# A nanobody against a DUF5348 domain-containing protein

Target, a DUF5348 domain-containing protein from Bacillales: MTIYQEMIYDDDSDRWIVDFNGRFYGLHCGETFELAIGKTAIPCRIELDSVWYIVLQGIRFNLRKQDTYRIII

Starting nanobody, numbered sequentially rather than by an antibody scheme: QVQLQESGGGLVQAGGSLRLSCVASGRNLSELFNVWFRQAPGKERKFVAAIYGGGTNYAESVKGRFTISRDNAKNTVHLQMNSLKPEDTAVYYCHSLDFSRYADYWGKGTQVTVSS

Structure prediction before any mutation:
């Protein structure tokens, strides 16, 4: 049973996108969600400067374009 | 398998200092997002401090009194706690986020008790 959404990088739009039952949503700078890592879901905010990153516990983590991240949005 | 072990807790008078350590095995802490949490009896775990790469962050209640640091040679994260108050009494937990394995790890905790 899946209770998370997957966030993937879309090269064509230069955005991180989420699939909501076949409708793709592009994340905007300043949006908040929870990042799921292991057994923990952590509040974060997505931003863009030279690269896409999230602010997680007040610290920057650069998103890796090749990775799929599980989120709660 | 990754294990985290905290140490350095104990009983201290208000105004005193303690230095907590979290030693890791199975992964390099320099690659992990490292957090200290604390939990007072009957309360939820609360964020204390985090370190990742060159960045640090602190809960407002501990800013200026606590310092998080990492010793890569010893694979250890420290929490230097100065000007301790009775309100700092809690079990302190080391927590690490592993973005390469999409996993998180918790230590068993170390008790800090600050007497008035």
């Amino acid at each position: 049973m899946t209770i998370y959404q997957e966030m993937i990088y879309d090269d064509d739009s230069d955005r991180w996108i989420v699939d909501f039952n076949g409708r793709f949503y592009g994340l905007h700078c300043g949006e908040t969600f929870e990042l799921a890592i292991g057994k923990t879901a952590i509040p974060c905010r997505i931003e863009l400067d030279s690269v896409w990153y999230i602010v997680l516990q007040g610290i920057r983590f650069n998103l890796r374009k090749q990775d799929t991240y599980r989120i709660i949005i | 398998q990754v294990q985290l072990q905290e140490s350095g807790g104990g009983l201290v008078q208000a105004g005193g200092s303690l230095r907590l350590s979290c030693v890791a095995s199975g992964r390099n802490l320099s690659e992990l997002f490292n957090v200290w949490f604390r939990q007072a009896p009957g309360k939820e775990r609360k964020f204390v401090a985090a370190i990742y790469g060159g960045g640090t962050n602190y809960a407002e209640s501990v800013k200026g009194r606590f310092t998080i640091s990492r010793d890569n040679a010893k694979n250890t994260v420290h929490l230097q706690m100065n000007s301790l108050k009775p309100e700092d009494t809690a079990v302190y937990y080391c927590h690490s986020l592993d973005f390469s394995r999409y996993a998180d790890y918790w230590g068993k905790g170390t008790q800090v008790t600050v007497s008035s």

All structures and binding effects described here were predicted computationally, not measured in a laboratory.

## The target's Leu56 to Phe61 stretch

Following F33H+A50V, the nanobody was predicted to bind far less tightly than its parent, the starting design. In CDR1, Phe33 had rested against target Leu56, Gln57 and Ile59, whereas the smaller, more polar histidine only grazed Leu56 and Gln57. Val50 in CDR2 drew closer to target Gln57 and Ile59 than alanine had, but this apparently did not compensate.

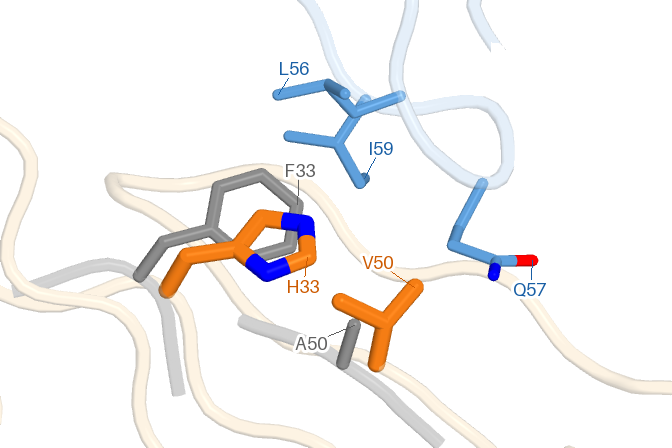
F33H+A50V beside target Leu56, Gln57 and Ile59, with old side chains gray, new ones orange and target residues blue. Here and below, any dashes link polar atoms that lie close in one sampled model; the text counts only contacts that most of the models share.

For the F33Y+F99Y+Y102T variant, predicted binding was much worse. No reliable complex emerged, so its contacts were unknown. The parent's Phe33 and CDR3 Phe99 both lay against hydrophobic target residues, Phe99 against Leu35, Ile37, Leu56 and Phe61. Added hydroxyls may have been costly to bury there, though the loss of the binder's Tyr102 ring could also have mattered.

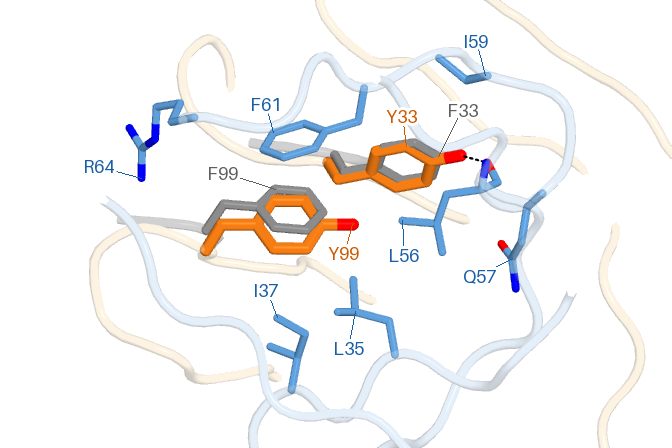
F99Y and F33Y with target Leu35, Ile37, Leu56, Ile59 and Phe61.

The sequence containing F33G+G55E+L97M bound far more loosely in the model. Gly33 made no lasting contact, CDR2 Glu55 reached target Asn62, and CDR3 Met97 kept target Ile37 but traded Ile42 for Phe61. Binder Phe47, Tyr52 and Asn57 also lost contacts around target Gln57 and Ile59, suggesting that this whole side had loosened.

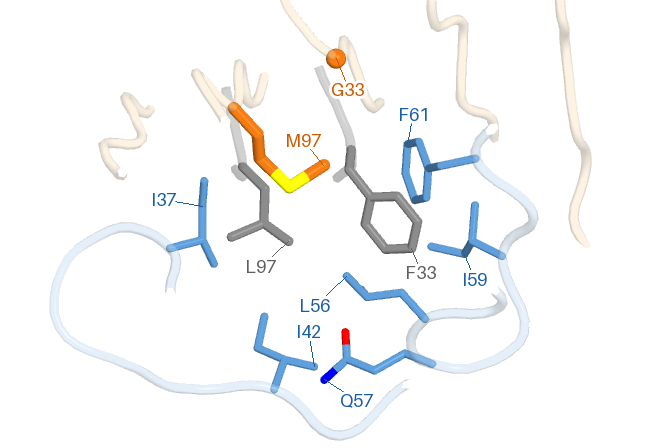
L97M and F33G with target Ile37, Ile42, Leu56, Ile59 and Phe61.

## CDR3 and the surface around target Arg64

Following S100F+A103E, the binder was predicted to hold the target more tightly, and this variant became the parent. Ser100 in CDR3 had only brushed target Arg64, while Phe100 lay against it. An aromatic ring suits arginine's long chain and flat, charged tip. Glu103, like alanine, stayed at the fringe of target Ile37 and Gly38, so the ring was the likelier contributor.

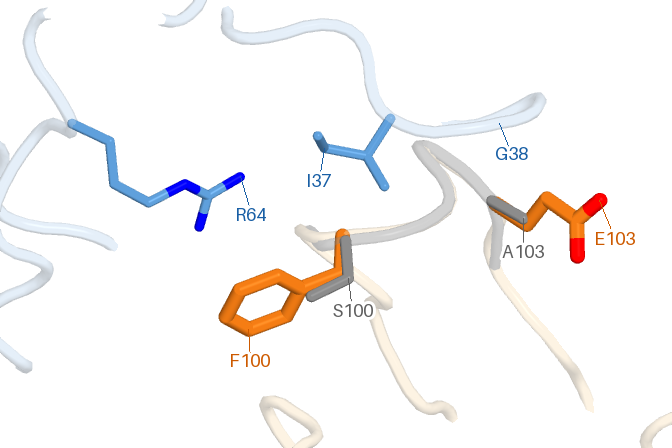
A103E and S100F with target Ile37, Gly38 and Arg64.

For the F33L+F99W variant, the modelled interface bound much worse. Leu33 met target Phe61 instead of Leu56, Gln57 and Ile59. Trp99 gave up target Leu56 but spread onto Ile54, Leu63, Arg64 and Tyr69, while binder His95 left target Thr40 and binder Asn57 left Ile59. The larger ring may have gained its contacts by displacing the rest of the interface.

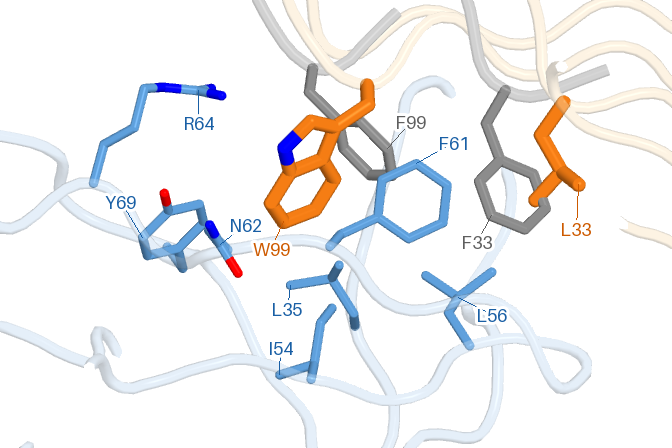
F99W and F33L with target Leu35, Ile54, Leu56, Phe61, Arg64 and Tyr69.

The sequence containing G54D+T56I+F99M was predicted to bind more tightly and became the new parent. Met99 preserved phenylalanine's contacts with target Leu35, Ile37, Leu56 and Phe61, and its backbone hydrogen bond to Arg64. Binder Asp104 gained contact with target Ile37, while binder Asn57 lost Ile59. Flexible methionine may have fitted this hydrophobic patch more easily than a rigid ring. The CDR2 residues Asp54 and Ile56 made little or no contact, but their contribution could not be excluded.

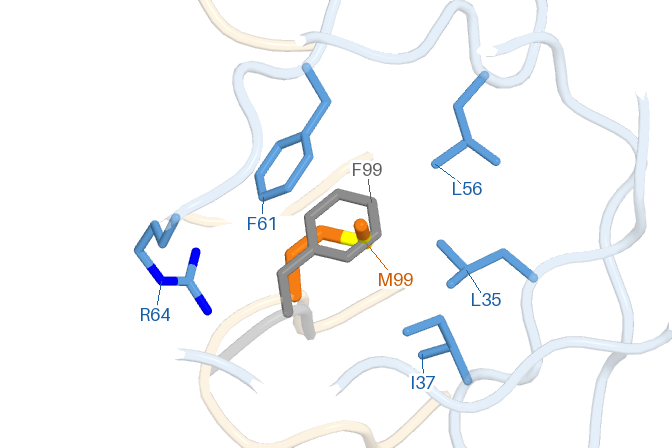
F99M with target Leu35, Ile37, Leu56, Phe61 and Arg64.

## The periphery of CDR1 and CDR2

Following V35N+I51Y, the binder was expected to bind about as tightly as the parent, which was retained. Old and new side chains alike only skimmed the target, binder position 35 at Gln57 and position 51 at Ile59. Binder Met99 and Tyr102 lost hydrogen bonds to target Arg64 at no evident cost, suggesting that those bonds were dispensable.

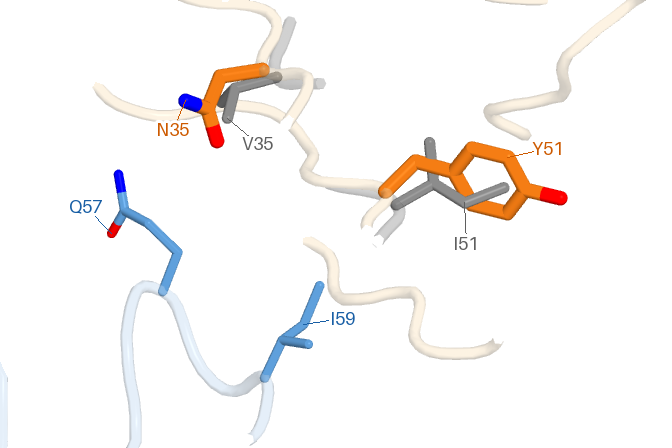
V35N and I51Y with target Gln57 and Ile59.

## CDR3 along target Ile37 to Thr40 and Tyr69

For the M99W+Y102K variant, computed binding was far worse. Trp99 again reached target Ile54 and Tyr69, this time without the backbone bond to Arg64. The parent's Tyr102 had leaned on target Tyr69 and hydrogen-bonded to Arg64 and Asp67, but Lys102 kept only the backbone bond to Gly38. Crowding at position 99, the missing ring at 102, or both could have been responsible.

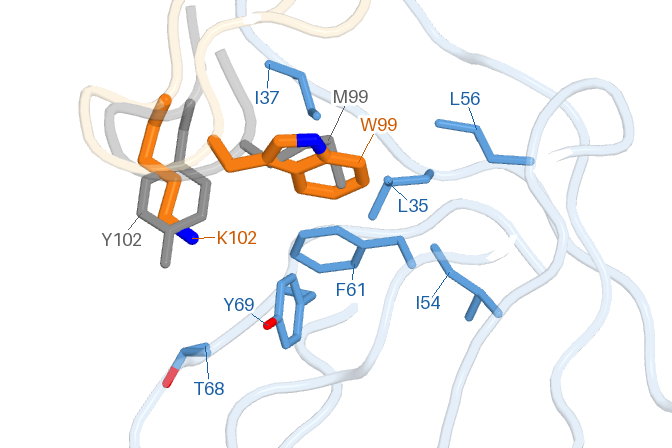
M99W and Y102K with target Leu35, Ile37, Ile54, Leu56, Phe61 and Tyr69.

The sequence containing F33Y+F100L+Y102E bound much more loosely in the prediction. Each mutation shed contacts. Tyr33 lost target Phe61, which Phe33 reached in this parent, Leu100 drew back from Arg64, and Glu102 retained only the backbone bond to Gly38. With both charges now tried at binder position 102, neither had reproduced the ring's contacts.

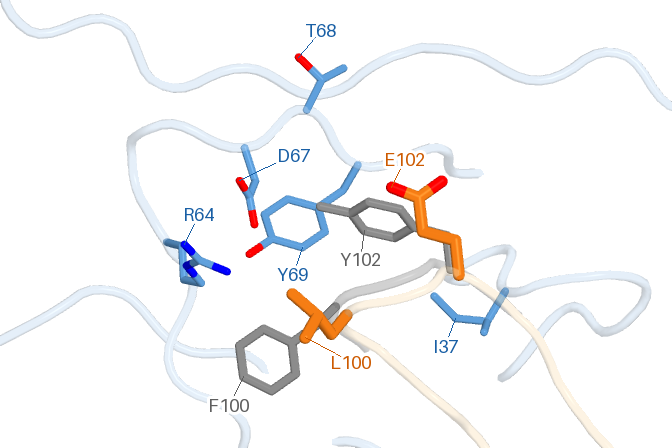
Y102E and F100L with target Ile37, Arg64, Asp67 and Tyr69.

Following Y52N+D104P, the binder was predicted to bind far less tightly. The model could not place it with confidence. In the parent, CDR2 Tyr52 had covered target Ile59 and Phe61, and Asp104 had hydrogen-bonded to target Thr40 and the Lys39 backbone. Asparagine offers little hydrophobic surface and proline's side chain cannot hydrogen-bond, so either mutation could have removed an anchor.

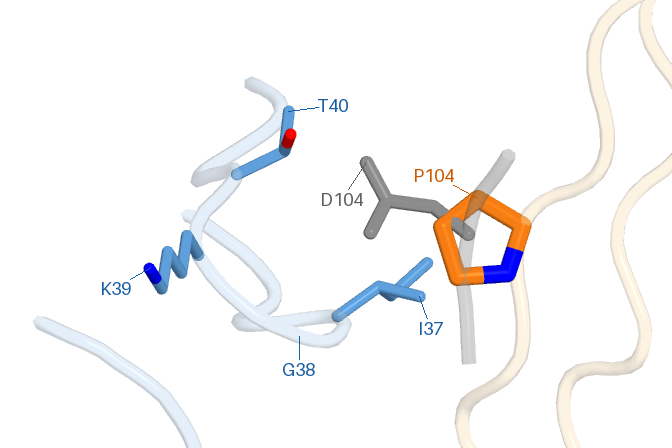
D104P with target Ile37, Gly38, Lys39 and Thr40.

For the D98E+D104V variant, predicted binding was much worse, and the pose was again uncertain. Binder Asp98 had been only marginally in contact with target Ile37, and glutamate kept its charge. The likelier cause was Val104, which lacked the carboxylate suited to target Thr40 and the Lys39 backbone.

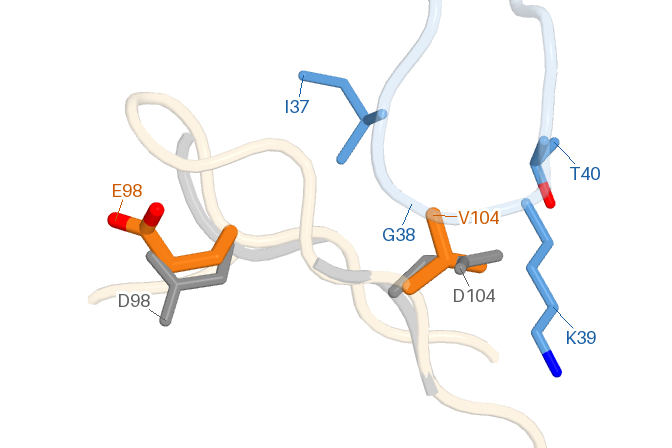
D104V and D98E, laid onto the parent's pose, with target Ile37, Gly38, Lys39 and Thr40.

## CDR2 beside target Ile59, and CDR3 beside Ile37

The sequence containing G55R+F100H bound with roughly unchanged tightness in the model, so the parent stayed. Where glycine had only grazed target Ile59, Arg55 lay along Ile59 and Arg60 and hydrogen-bonded to the Arg60 backbone. It also put two positive charges close together, which may have offset the gain. His100 still rested on target Arg64, consistent with a flat ring suiting that spot.

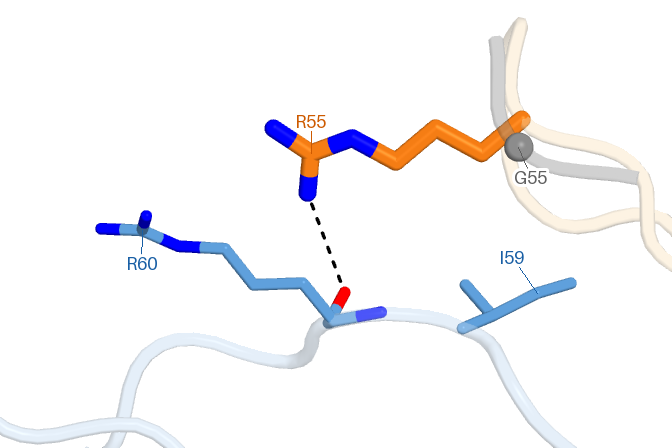
G55R with target Ile59 and Arg60.

Following I56E+L97N, predicted binding was far weaker, with no dependable pose. Binder Ile56 had been peripheral, but Leu97 had sat against target Ile37 and Ile42. A polar amide would be a poor partner for these isoleucines, although the new charge at position 56 may have contributed.

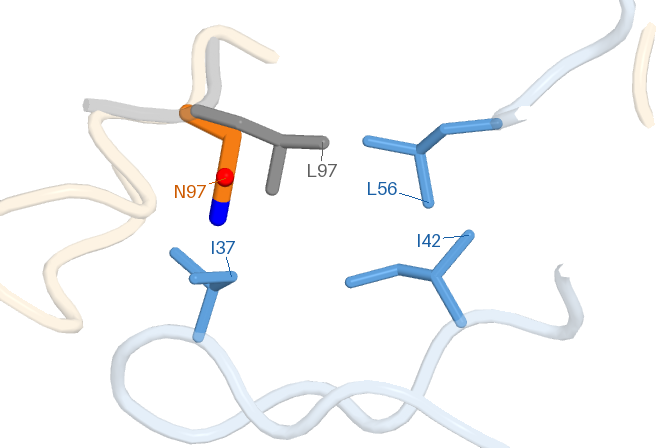
L97N, laid onto the parent's pose, with target Ile37, Ile42 and Leu56.

For the I51E+G55P variant, the modelled interface bound much worse. Glu51 remained at the edge of target Ile59 and Pro55 moved against it, but binder Tyr52 lost that residue and binder Asn57 shifted toward it from Gln57. Proline's rigidity or an awkwardly placed charge may have distorted CDR2, though the contacts alone did not explain so large a drop.

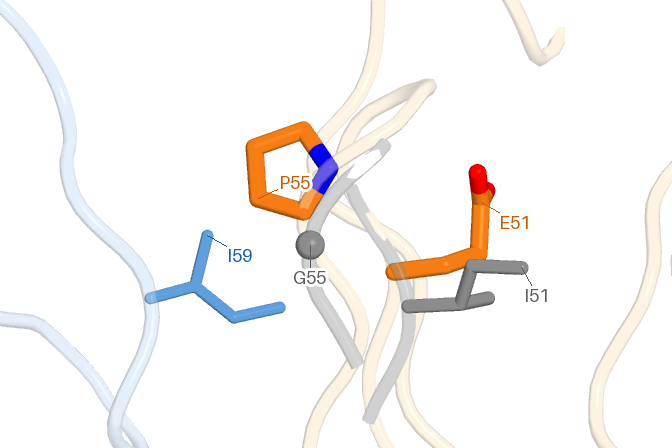
G55P and I51E beside target Ile59.

The sequence containing F33L+D98T was predicted to bind far more loosely and could not be positioned reliably. Leucine was hydrophobic but perhaps too small to span target Leu56, Ile59 and Phe61 as Phe33 had. Binder Asp98 made little contact, though a role in shaping CDR3 remained possible.

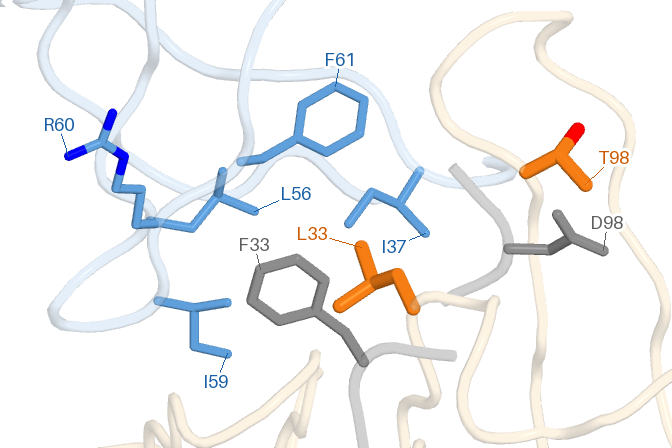
F33L and D98T with target Ile37, Leu56, Ile59 and Phe61.

Following L97D+M99Y+E103L, the binder was expected to bind much less tightly. No trustworthy complex was obtained. In the parent's arrangement, Asp97 would have pressed a charge against target Ile37 and Ile42, and Tyr99 would have brought a hydroxyl into the Leu35 and Phe61 patch. Both seemed likelier causes than the change at the binder's outlying position 103.

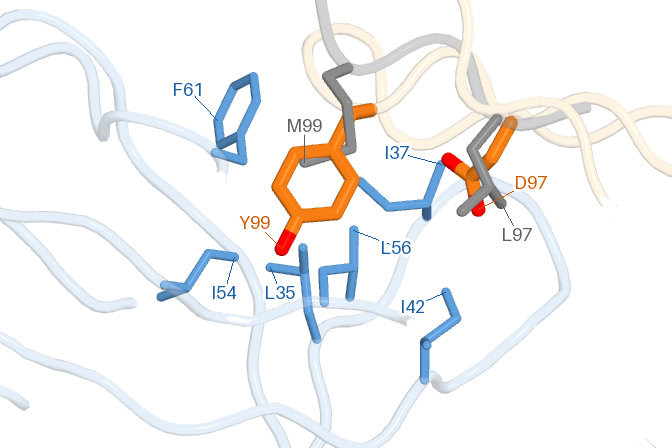
M99Y and L97D, laid onto the parent's pose, with target Leu35, Ile37, Ile42, Leu56 and Phe61.

For the L97I+Y102F variant, predicted binding was better, and it replaced the parent. Ile97 kept leucine's contacts with target Ile37 and Ile42. Phe102 gave up tyrosine's hydrogen bonds to target Arg64 and Asp67 but lay against Ile37, Asp67 and Tyr69, with the backbone bond to Gly38 intact. Binder Phe100 also reached target Phe61, while Met99 lost its bond to Arg64. Closer nonpolar contact apparently outweighed the lost bonds, though neither mutation was tested alone.

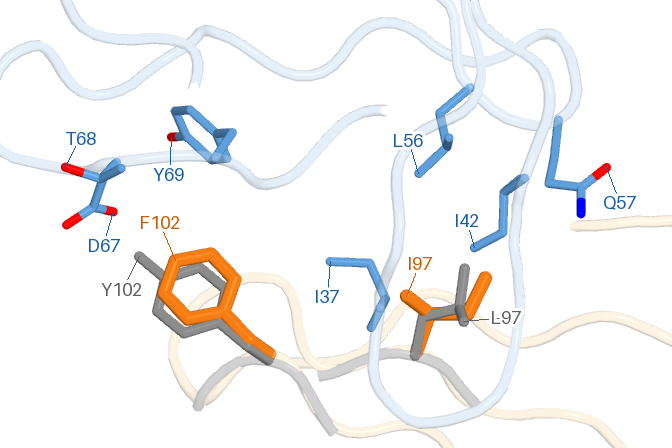
Y102F and L97I with target Ile37, Ile42, Asp67 and Tyr69.

The sequence containing N57Y+F102I bound far more loosely in the prediction, and its placement was uncertain. The parent's Asn57 had hydrogen-bonded to the backbone of target Gln57, which a bulky tyrosine was unlikely to reproduce. Ile102 remained hydrophobic but lacked the flat ring that had met target Tyr69. Either loss could have mattered.

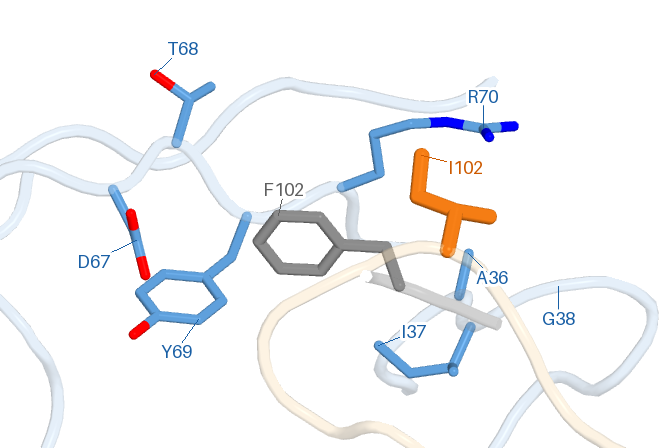
F102I, laid onto the parent's pose, with target Ile37, Gly38, Asp67 and Tyr69.

## The interface as a whole

The best design carried G54D+T56I+L97I+F99M+S100F+Y102F+A103E. It was predicted to bind far more tightly than the starting nanobody, with a confidently modelled interface.

Final sequence: QVQLQESGGGLVQAGGSLRLSCVASGRNLSELFNVWFRQAPGKERKFVAAIYGDGINYAESVKGRFTISRDNAKNTVHLQMNSLKPEDTAVYYCHSIDMFRFEDYWGKGTQVTVSS

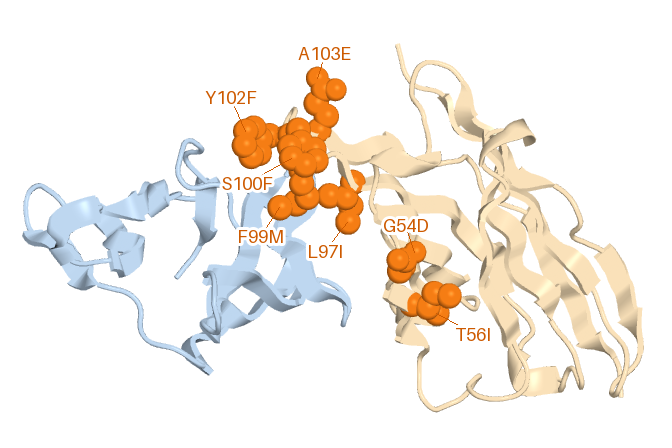
The final complex, with the target pale blue, the binder pale orange and side chains that differ from the start as orange spheres.

Because mutations came in groups, the preferences at single positions were inferences. The predictions favored hydrophobic cover for the target's exposed nonpolar residues. Binder Phe33 lay over target Leu56, Ile59 and Phe61, with Tyr52 alongside, and every variant that replaced either fared much worse. In CDR3, the favored choices were a branched aliphatic residue at 97 against target Ile37 and Ile42, methionine at 99 against Leu35, Ile37 and Phe61, a flat ring at 100 beside Arg64, and phenylalanine at 102 between Ile37 and Tyr69.

The predictions also favored keeping the polar anchors: binder Asn57 to the target's Gln57 backbone, the binder's backbone at 102 to Gly38, and Asp104 to Thr40 and the Lys39 backbone. Binder Phe47 and His95 added contacts with target Gln57 and Thr40 but were never varied. The choices to avoid, on these predictions, were polar or charged residues at binder position 97, tyrosine or tryptophan at 99, non-aromatic residues at 102, and nonpolar replacements for Asp104.